The binding site on the transcription antitermination protein NusB posed a problem of mixed chemistry. Its largely helical surface set aromatic and other nonpolar side chains among glutamines and charged groups, so a binder had to cover greasy patches while satisfying their polar neighbours. The starting point was a helical minibinder of 64 residues. All structures here were computed, and every statement about binding is a prediction drawn from a modelled interface, not a measurement.

Target sequence: MAKFSAARNKSRRFLVQALYQAQMAEVEFSELISLFQEDHNMKRADLTFFREVIEGINDNYSSLVNSIEEIGHRPFSESDPIERGILLIGSFELNYKGDIPYKVTINECVELAKYFGASGSFKYINSVLDSLSKTLRPGEYAAR

Starting binder: DLEEKTKALLREVADEENGQRFGRFFDRMVEKLEGLDDPEEREEFLRWLYRVALQMAEKRRRRQ

Folding the sequences together gives this model.
Amino acid sequence: MAKFSAARNKSRRFLVQALYQAQMAEVEFSELISLFQEDHNMKRADLTFFREVIEGINDNYSSLVNSIEEIGHRPFSESDPIERGILLIGSFELNYKGDIPYKVTINECVELAKYFGASGSFKYINSVLDSLSKTLRPGEYAAR
Amino acid sequence: DLEEKTKALLREVADEENGQRFGRFFDRMVEKLEGLDDPEEREEFLRWLYRVALQMAEKRRRRQ
Repeated sequence: MAKFSAARNKSRRFLVQALYQAQMAEVEFSELISLFQEDHNMKRADLTFFREVIEGINDNYSSLVNSIEEIGHRPFSESDPIERGILLIGSFELNYKGDIPYKVTINECVELAKYFGASGSFKYINSVLDSLSKTLRPGEYAAR
Repeated sequence: DLEEKTKALLREVADEENGQRFGRFFDRMVEKLEGLDDPEEREEFLRWLYRVALQMAEKRRRRQ
């Protein structure tokens, strides 16, 4: 259990890096998967999770962005690229990874924000993802 | 060395993108790089930043 959680957390860090690259350099998601497998030691990460999340964000991009913007207090396009990536990861997990408790998703996304030094972003990320959890995980949220 | 190449390339692409916004984003990532104590983690982070810089420079050349 803890071992799989650590591998997923490493994958989340690489996902932030990949999404930053996609935003800044406009790199296709399929190319990002190949680049990260070659240039990073993905053997310590959960490669299946990495691929699933990046492909899922690609396939559902507009829907995920719309959900974030409906709750957030700022336009998604005006957010920091690190913050945008973390919100996409969190929103995808809440929507499509029901096997991950919503509190875990929020905690790990907040830790990503702290790791990448996005000043103040962890509070905003926490707020947005908590509000999304209320809508997307109502049973789990009510039992909190 | 790679770190100096990366910083120079990031500044070049930020200036070319008319990019005070891009400059701020890159400055924060360079600051993060400089704060990493673990050599293996720092090397991985640096190689990632270099790849970002190269791909932005390549994107710019394609638009010309």

Each variant carried mutations in the binder and was compared with the parent sequence, the best design up to that point.

## Variant 1: F26M

Binder Phe26, in helix 2, rested against target Met24. With F26M in place, predicted binding stayed level. The methionine found no steady partner, while binder Phe22 and Phe25 picked up target Tyr20, so the original contact seemed dispensable.

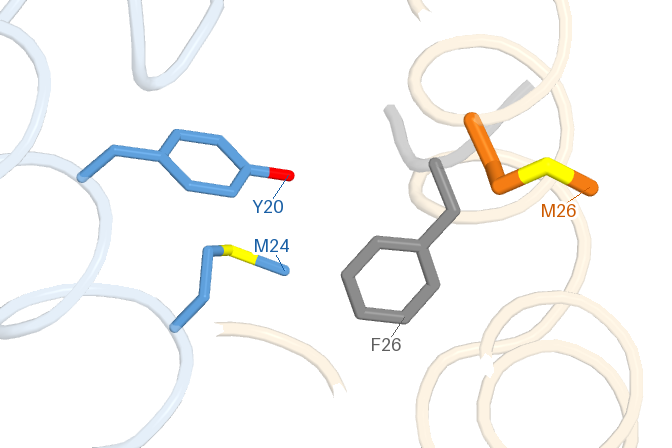
F26M near target Tyr20 and Met24, with the old side chain gray, the new one orange and target residues blue. Dashes in these pictures mark polar contacts in a single prediction; the description keeps to bonds found in a majority of the models.

## Variant 2: F22W+L36K+E44P

Binder Phe22 lay against target Met24, the loop residue Leu36 grazed target Tyr115, and Glu44 in helix 3 touched target Phe14 and hydrogen-bonded to Gln17. When these mutations were introduced, binding was predicted to weaken. Trp22 added target Pro81 and Lys36 bonded to the backbone of target Tyr115, but Pro44 held nothing. Proline, lacking a backbone NH, may also have disturbed the helix, although its effect was not isolated.

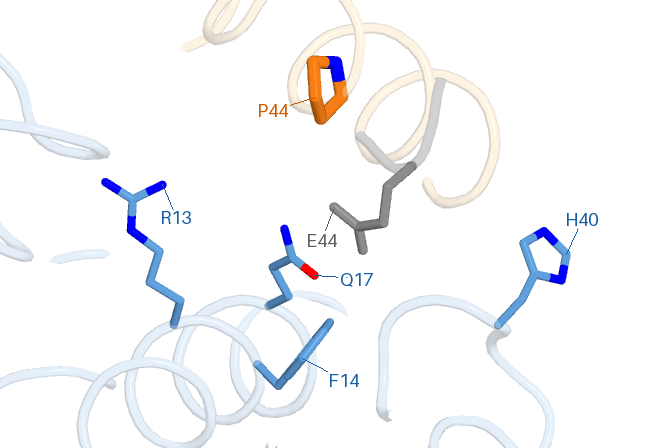
E44P beside target Arg13, Phe14, Gln17 and His40.

## Variant 3: F22M+R28S+R63M

Besides Phe22 on target Met24, this variant altered two binder arginines: Arg28, which paired with target Asp80 and touched Ala118, and Arg63, which paired with target Glu26. Making these mutations left expected binding where it was. Met22 kept its contact, while Ser28 and Met63 made none. Those salt bridges perhaps contributed little, as is common when water competes for the charges.

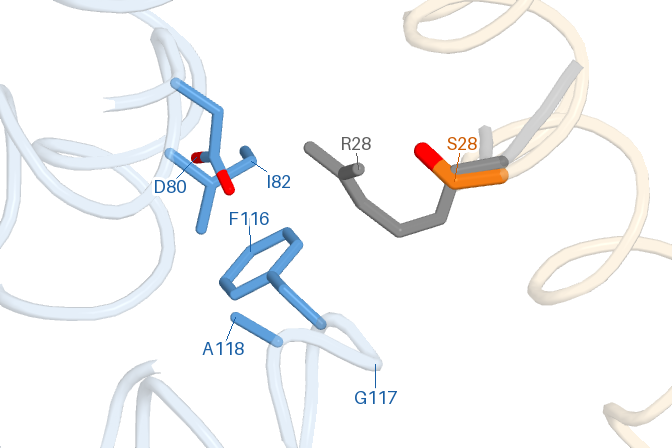
R28S with target Asp80, Ile82, Phe116, Gly117 and Ala118.

## Variant 4: K59W

Binder Lys59, late in helix 3, lay along target Glu26 and formed a salt bridge with it. With K59W in place, modelled binding was weaker than for the parent sequence. The tryptophan settled against target Ala25 instead, and a bulky neutral ring was probably a poor match for this acidic loop.

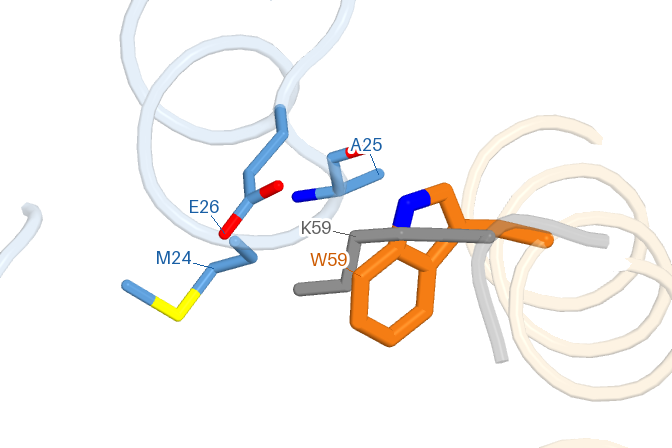
K59W beside target Met24, Ala25 and Glu26.

## Variant 5: E40Q+R51D+K59R

In helix 3, binder Glu40, Arg51 and Lys59 formed salt bridges with target Arg44, Asp39 and Glu26, respectively, and Arg51 also touched target Gln21. With the mutations in place, predicted binding fell steeply. Arg59 kept its bridge and added a hydrogen bond to the target Met24 backbone, but Gln40 and Asp51 lost their partners. Placing an acid near target Asp39 was a plausible cause, though never tested alone.

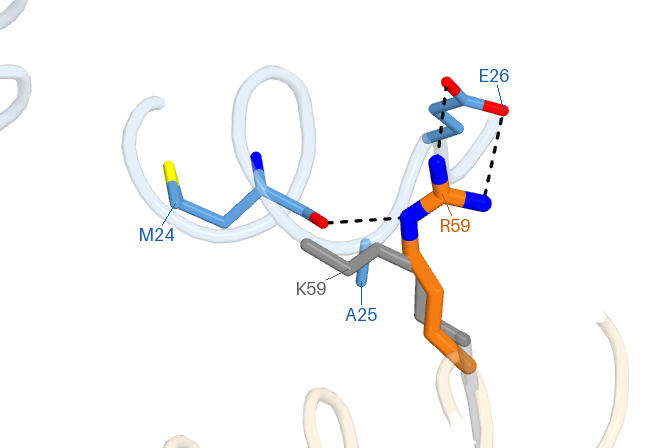
K59R near target Met24, Ala25 and Glu26, with the old binder laid onto the new pose.

## Variant 6: V52L

Binder Val52, midway along helix 3, nestled against target Tyr20 and Gln21. When V52L was introduced, binding was predicted to stay about the same. Leucine touched the same residues, suggesting room for a slightly larger aliphatic group.

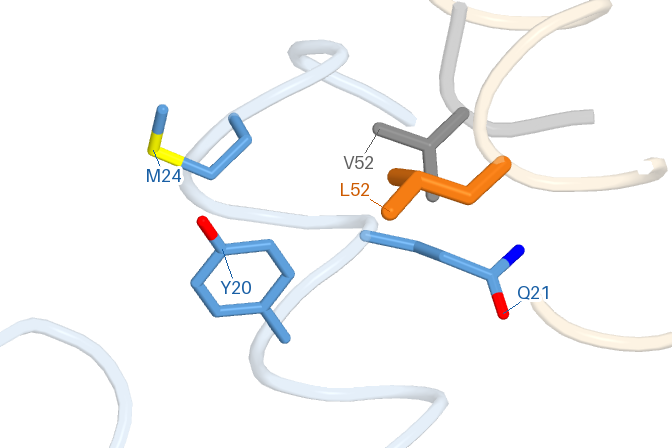
V52L with target Tyr20, Gln21 and Met24.

## Variant 7: W48N

Binder Trp48, in helix 3, covered target Gln17 and Tyr20 and hydrogen-bonded to the Gln17 backbone. Making W48N sent expected binding sharply down, and no reliable bound arrangement emerged. Asparagine can donate a hydrogen bond, but it presumably could not replace the reach and broad surface of the indole.

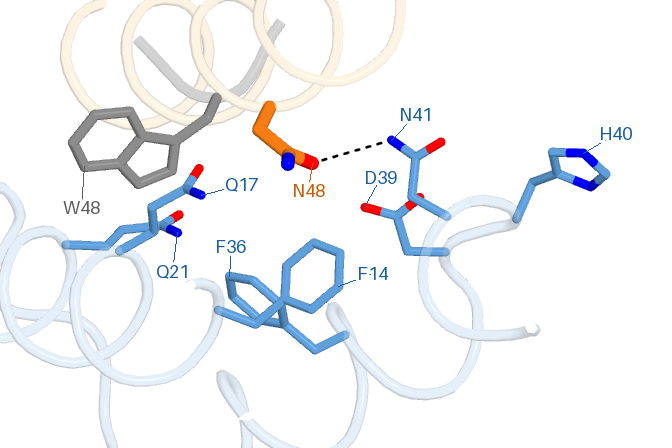
W48N amid target Phe14, Gln17, Gln21, Phe36, Asp39, His40 and Asn41.

## Variant 8: F25N

Binder Phe25, in helix 2, leaned on target Met24, Asp80 and Pro81. With F25N in place, modelled binding was stronger than for the parent sequence. Asn25 hydrogen-bonded to target Tyr20 and Asp80 and still touched Pro81, while binder Arg21 reached the backbone of target Ser79. The amide probably satisfied polar groups that a phenyl ring could only cover. F25N was carried forward.

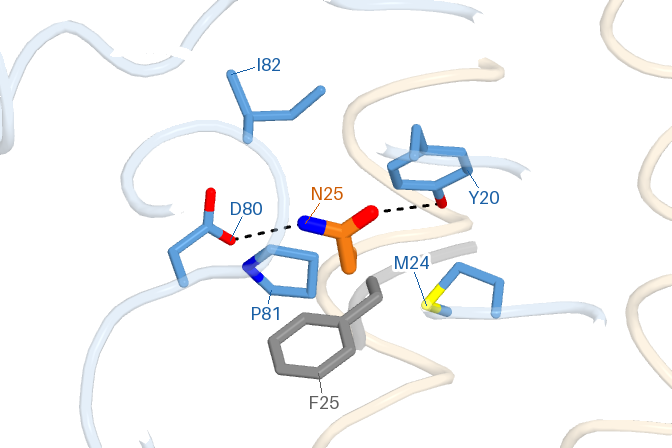
F25N among target Tyr20, Met24, Asp80, Pro81 and Ile82.

## Variant 9: K32M+V52Y+Q55L

Binder Lys32 touched target Tyr115 and bonded to its backbone, Val52 sat on target Tyr20 and Gln21, and Gln55 hydrogen-bonded to that same glutamine. With these mutations in place, predicted binding dropped sharply, and the binder could not be placed with confidence. Crowding by Tyr52 or the loss of hydrogen-bonding side chains could each have contributed.

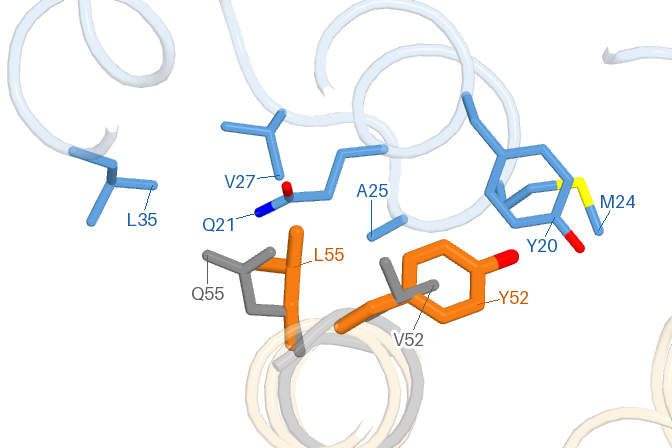
V52Y and Q55L near target Tyr20, Gln21, Met24 and Ala25, with the variant laid onto the earlier pose.

## Variant 10: N18K

Binder Asn18, in helix 2, had no lasting contact with the target. When N18K was introduced, binding was predicted to remain much the same. The lysine also found no partner, which probably explained the lack of effect.

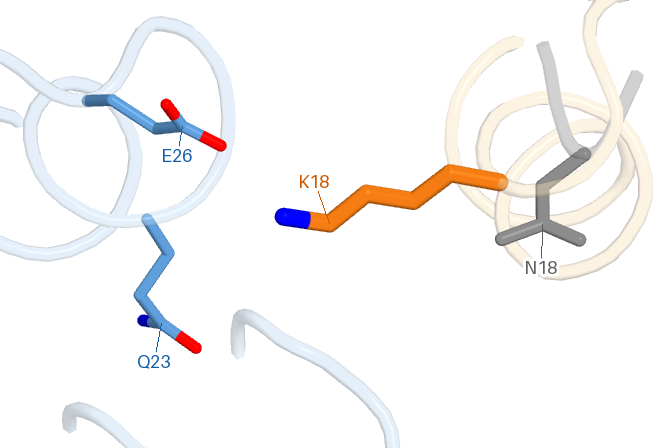
N18K near target Gln23 and Glu26.

## Variant 11: R42K

Binder Arg42, in helix 3, did not engage the target. Making R42K left expected binding unchanged. Lysine preserved the charge and likewise stayed clear of the interface.

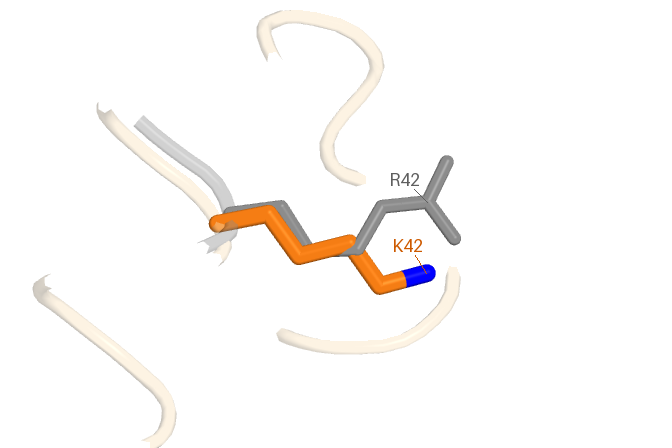
R42K, with no target residue close enough to be drawn.

## Variant 12: F45L+W48H+M56Q

Along helix 3, binder Phe45 met target Phe116, Trp48 covered target Gln17 and Tyr20, and Met56 lay on target Met24 and Ala25. With these mutations in place, modelled binding was far weaker than for the parent sequence, and no dependable complex was obtained. Given variant 7, losing tryptophan might have been enough, but the other mutations also reduced nonpolar surface.

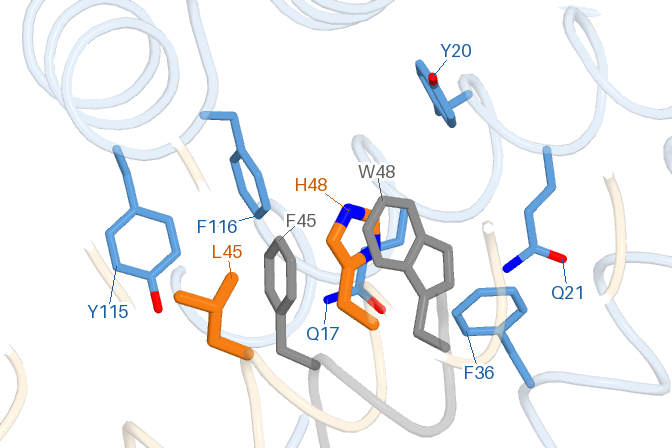
W48H and F45L with target Gln17, Tyr20, Gln21, Phe36, Tyr115 and Phe116.

## Variant 13: N25S

Binder Asn25 hydrogen-bonded to target Tyr20 and Asp80 and touched Pro81. With N25S in place, predicted binding held steady. Serine kept only the bond and contact with target Tyr20, suggesting that a small polar partner for this tyrosine mattered more than reaching Asp80.

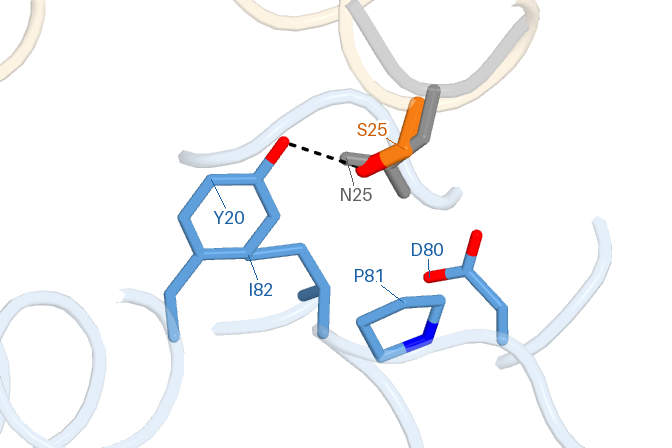
N25S with target Tyr20, Asp80, Pro81 and Ile82.

## Variant 14: F22I

Binder Phe22, in helix 2, rested on target Met24. When F22I was introduced, binding was predicted to change little. Isoleucine only brushed the methionine, so an aromatic ring appeared unnecessary here.

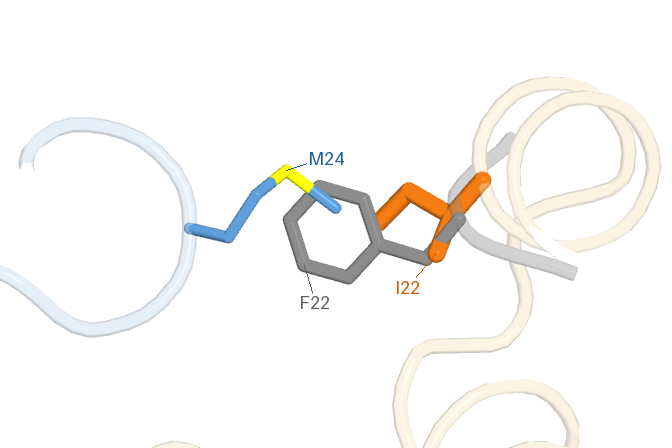
F22I beside target Met24.

## Variant 15: M29I

Binder Met29, in helix 2, fitted against target Ile82 and Phe116. Making M29I sent expected binding down. Ile29 kept target Ile82 but traded Phe116 for Tyr20. A shorter, β-branched side chain probably fitted this hydrophobic patch less well than flexible methionine.

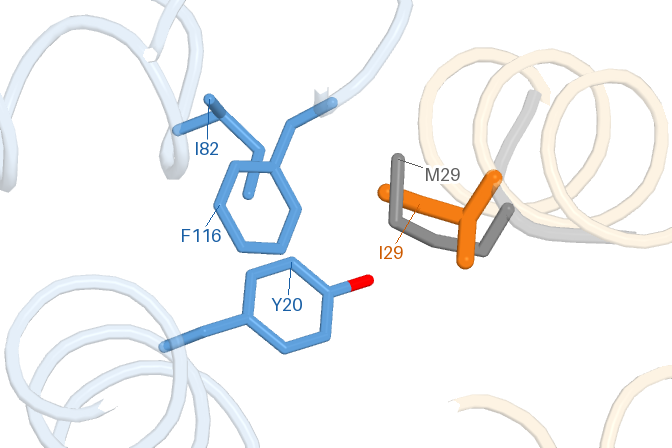
M29I among target Tyr20, Ile82 and Phe116.

## Variant 16: A8V+N18K+V52I

Binder Ala8, in helix 1, and Asn18 made no steady target contacts, while Val52 sat on target Tyr20 and Gln21. With these mutations in place, modelled binding was stronger than for the parent sequence. Val8 and Lys18 stayed unengaged and Ile52 kept the same partners, while binder Glu44 and Trp48 both gained target His40. Snugger packing at position 52 was possible, but leucine there had been neutral, as had N18K alone, and no single mutation could be credited. All three were carried forward.

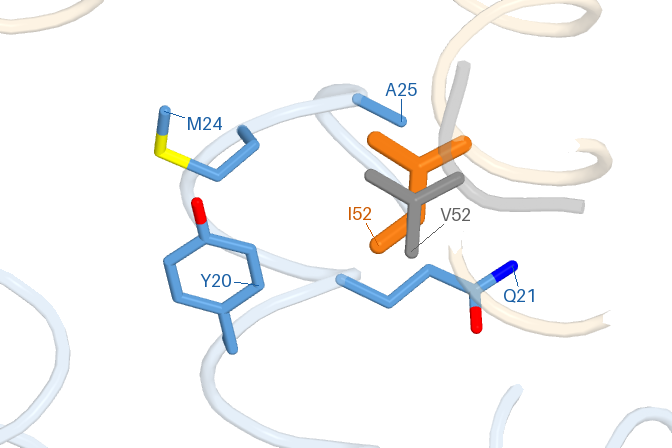
V52I with target Tyr20, Gln21, Met24 and Ala25.

## Variant 17: F45Y

Binder Phe45 now lay against target Tyr115 and Phe116. With F45Y in place, predicted binding stayed level. Tyrosine kept both contacts, and its hydroxyl formed no hydrogen bond to the target, so it apparently behaved much like phenylalanine.

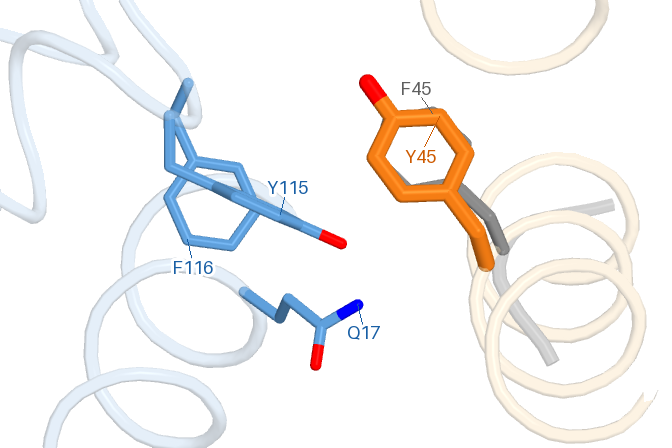
F45Y with target Gln17, Tyr115 and Phe116.

## Variant 18: W48E

Binder Trp48 spanned target Gln17, Tyr20 and His40 and still bonded to the Gln17 backbone. When W48E was introduced, binding was predicted to weaken greatly, with no trustworthy placement of the binder. Glutamate offered neither a ring nor a side-chain donor, reinforcing the inference that the indole anchored the interface.

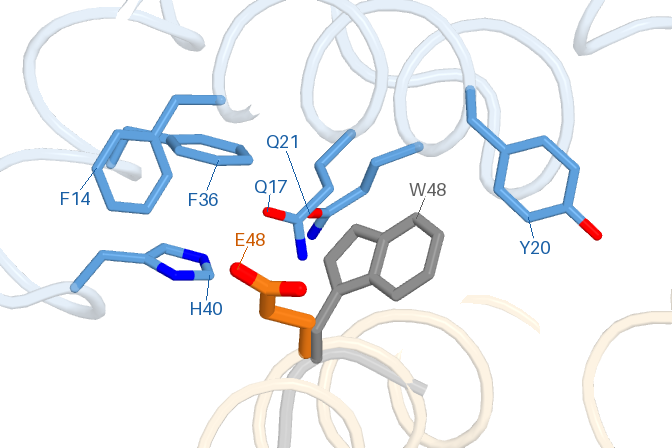
W48E near target Phe14, Gln17, Tyr20, Gln21, Phe36 and His40, with the variant laid onto the earlier pose.

## Variant 19: F45M

Binder Phe45 again started against target Tyr115 and Phe116. Making F45M sent expected binding up by a large margin. Met45 kept both partners. Farther away, binder Lys18 formed a salt bridge with target Glu26, bonded to the Gln23 backbone and touched Met24, which binder Phe22 and Phe26 released. A flexible side chain may have let the helices seat differently, though the local contacts alone did not explain the gain. F45M was kept.

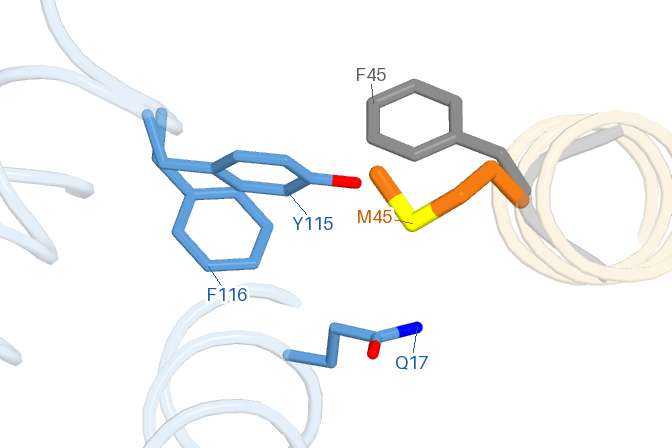
F45M with target Gln17, Tyr115 and Phe116.

## The resulting design

The best design overall carried A8V+N18K+F25N+F45M+V52I. Its interface was modelled with confidence, and its predicted binding was far stronger than that of the starting binder.

Final binder: DLEEKTKVLLREVADEEKGQRFGRNFDRMVEKLEGLDDPEEREEMLRWLYRIALQMAEKRRRRQ

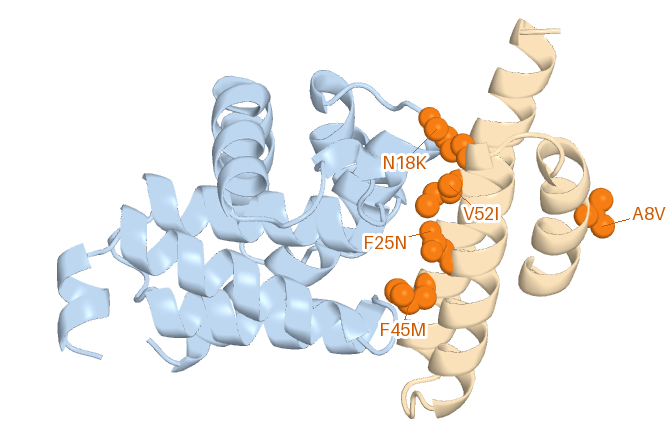
The whole final complex, with the target pale blue, the binder pale orange and side chains that differ from the start as orange spheres.

## What this target wants

The predictions favored a tryptophan anchor at binder position 48, covering target Gln17 and Tyr20. Around it they favored methionine at 45 against target Tyr115 and Phe116, methionine at 29 against target Ile82, and a modest aliphatic residue at 52 against target Tyr20 and Gln21. Binder position 25 did best with a small polar side chain able to hydrogen-bond to target Tyr20.

At the edges, the favored designs kept basic residues at binder positions 18 and 59 near target Glu26 and at 51 near target Asp39, although the evidence for 18 and 51 was indirect. Binder positions 22, 26, 28, 42 and 63 tolerated the substitutions in variants with level predicted binding.

The predictions argued against replacing binder Trp48 with smaller polar or acidic residues, and against phenylalanine at 25, isoleucine at 29 and tryptophan at 59. Proline at 44, aspartate at 51 and tyrosine at 52 also looked risky, but each appeared only alongside other mutations.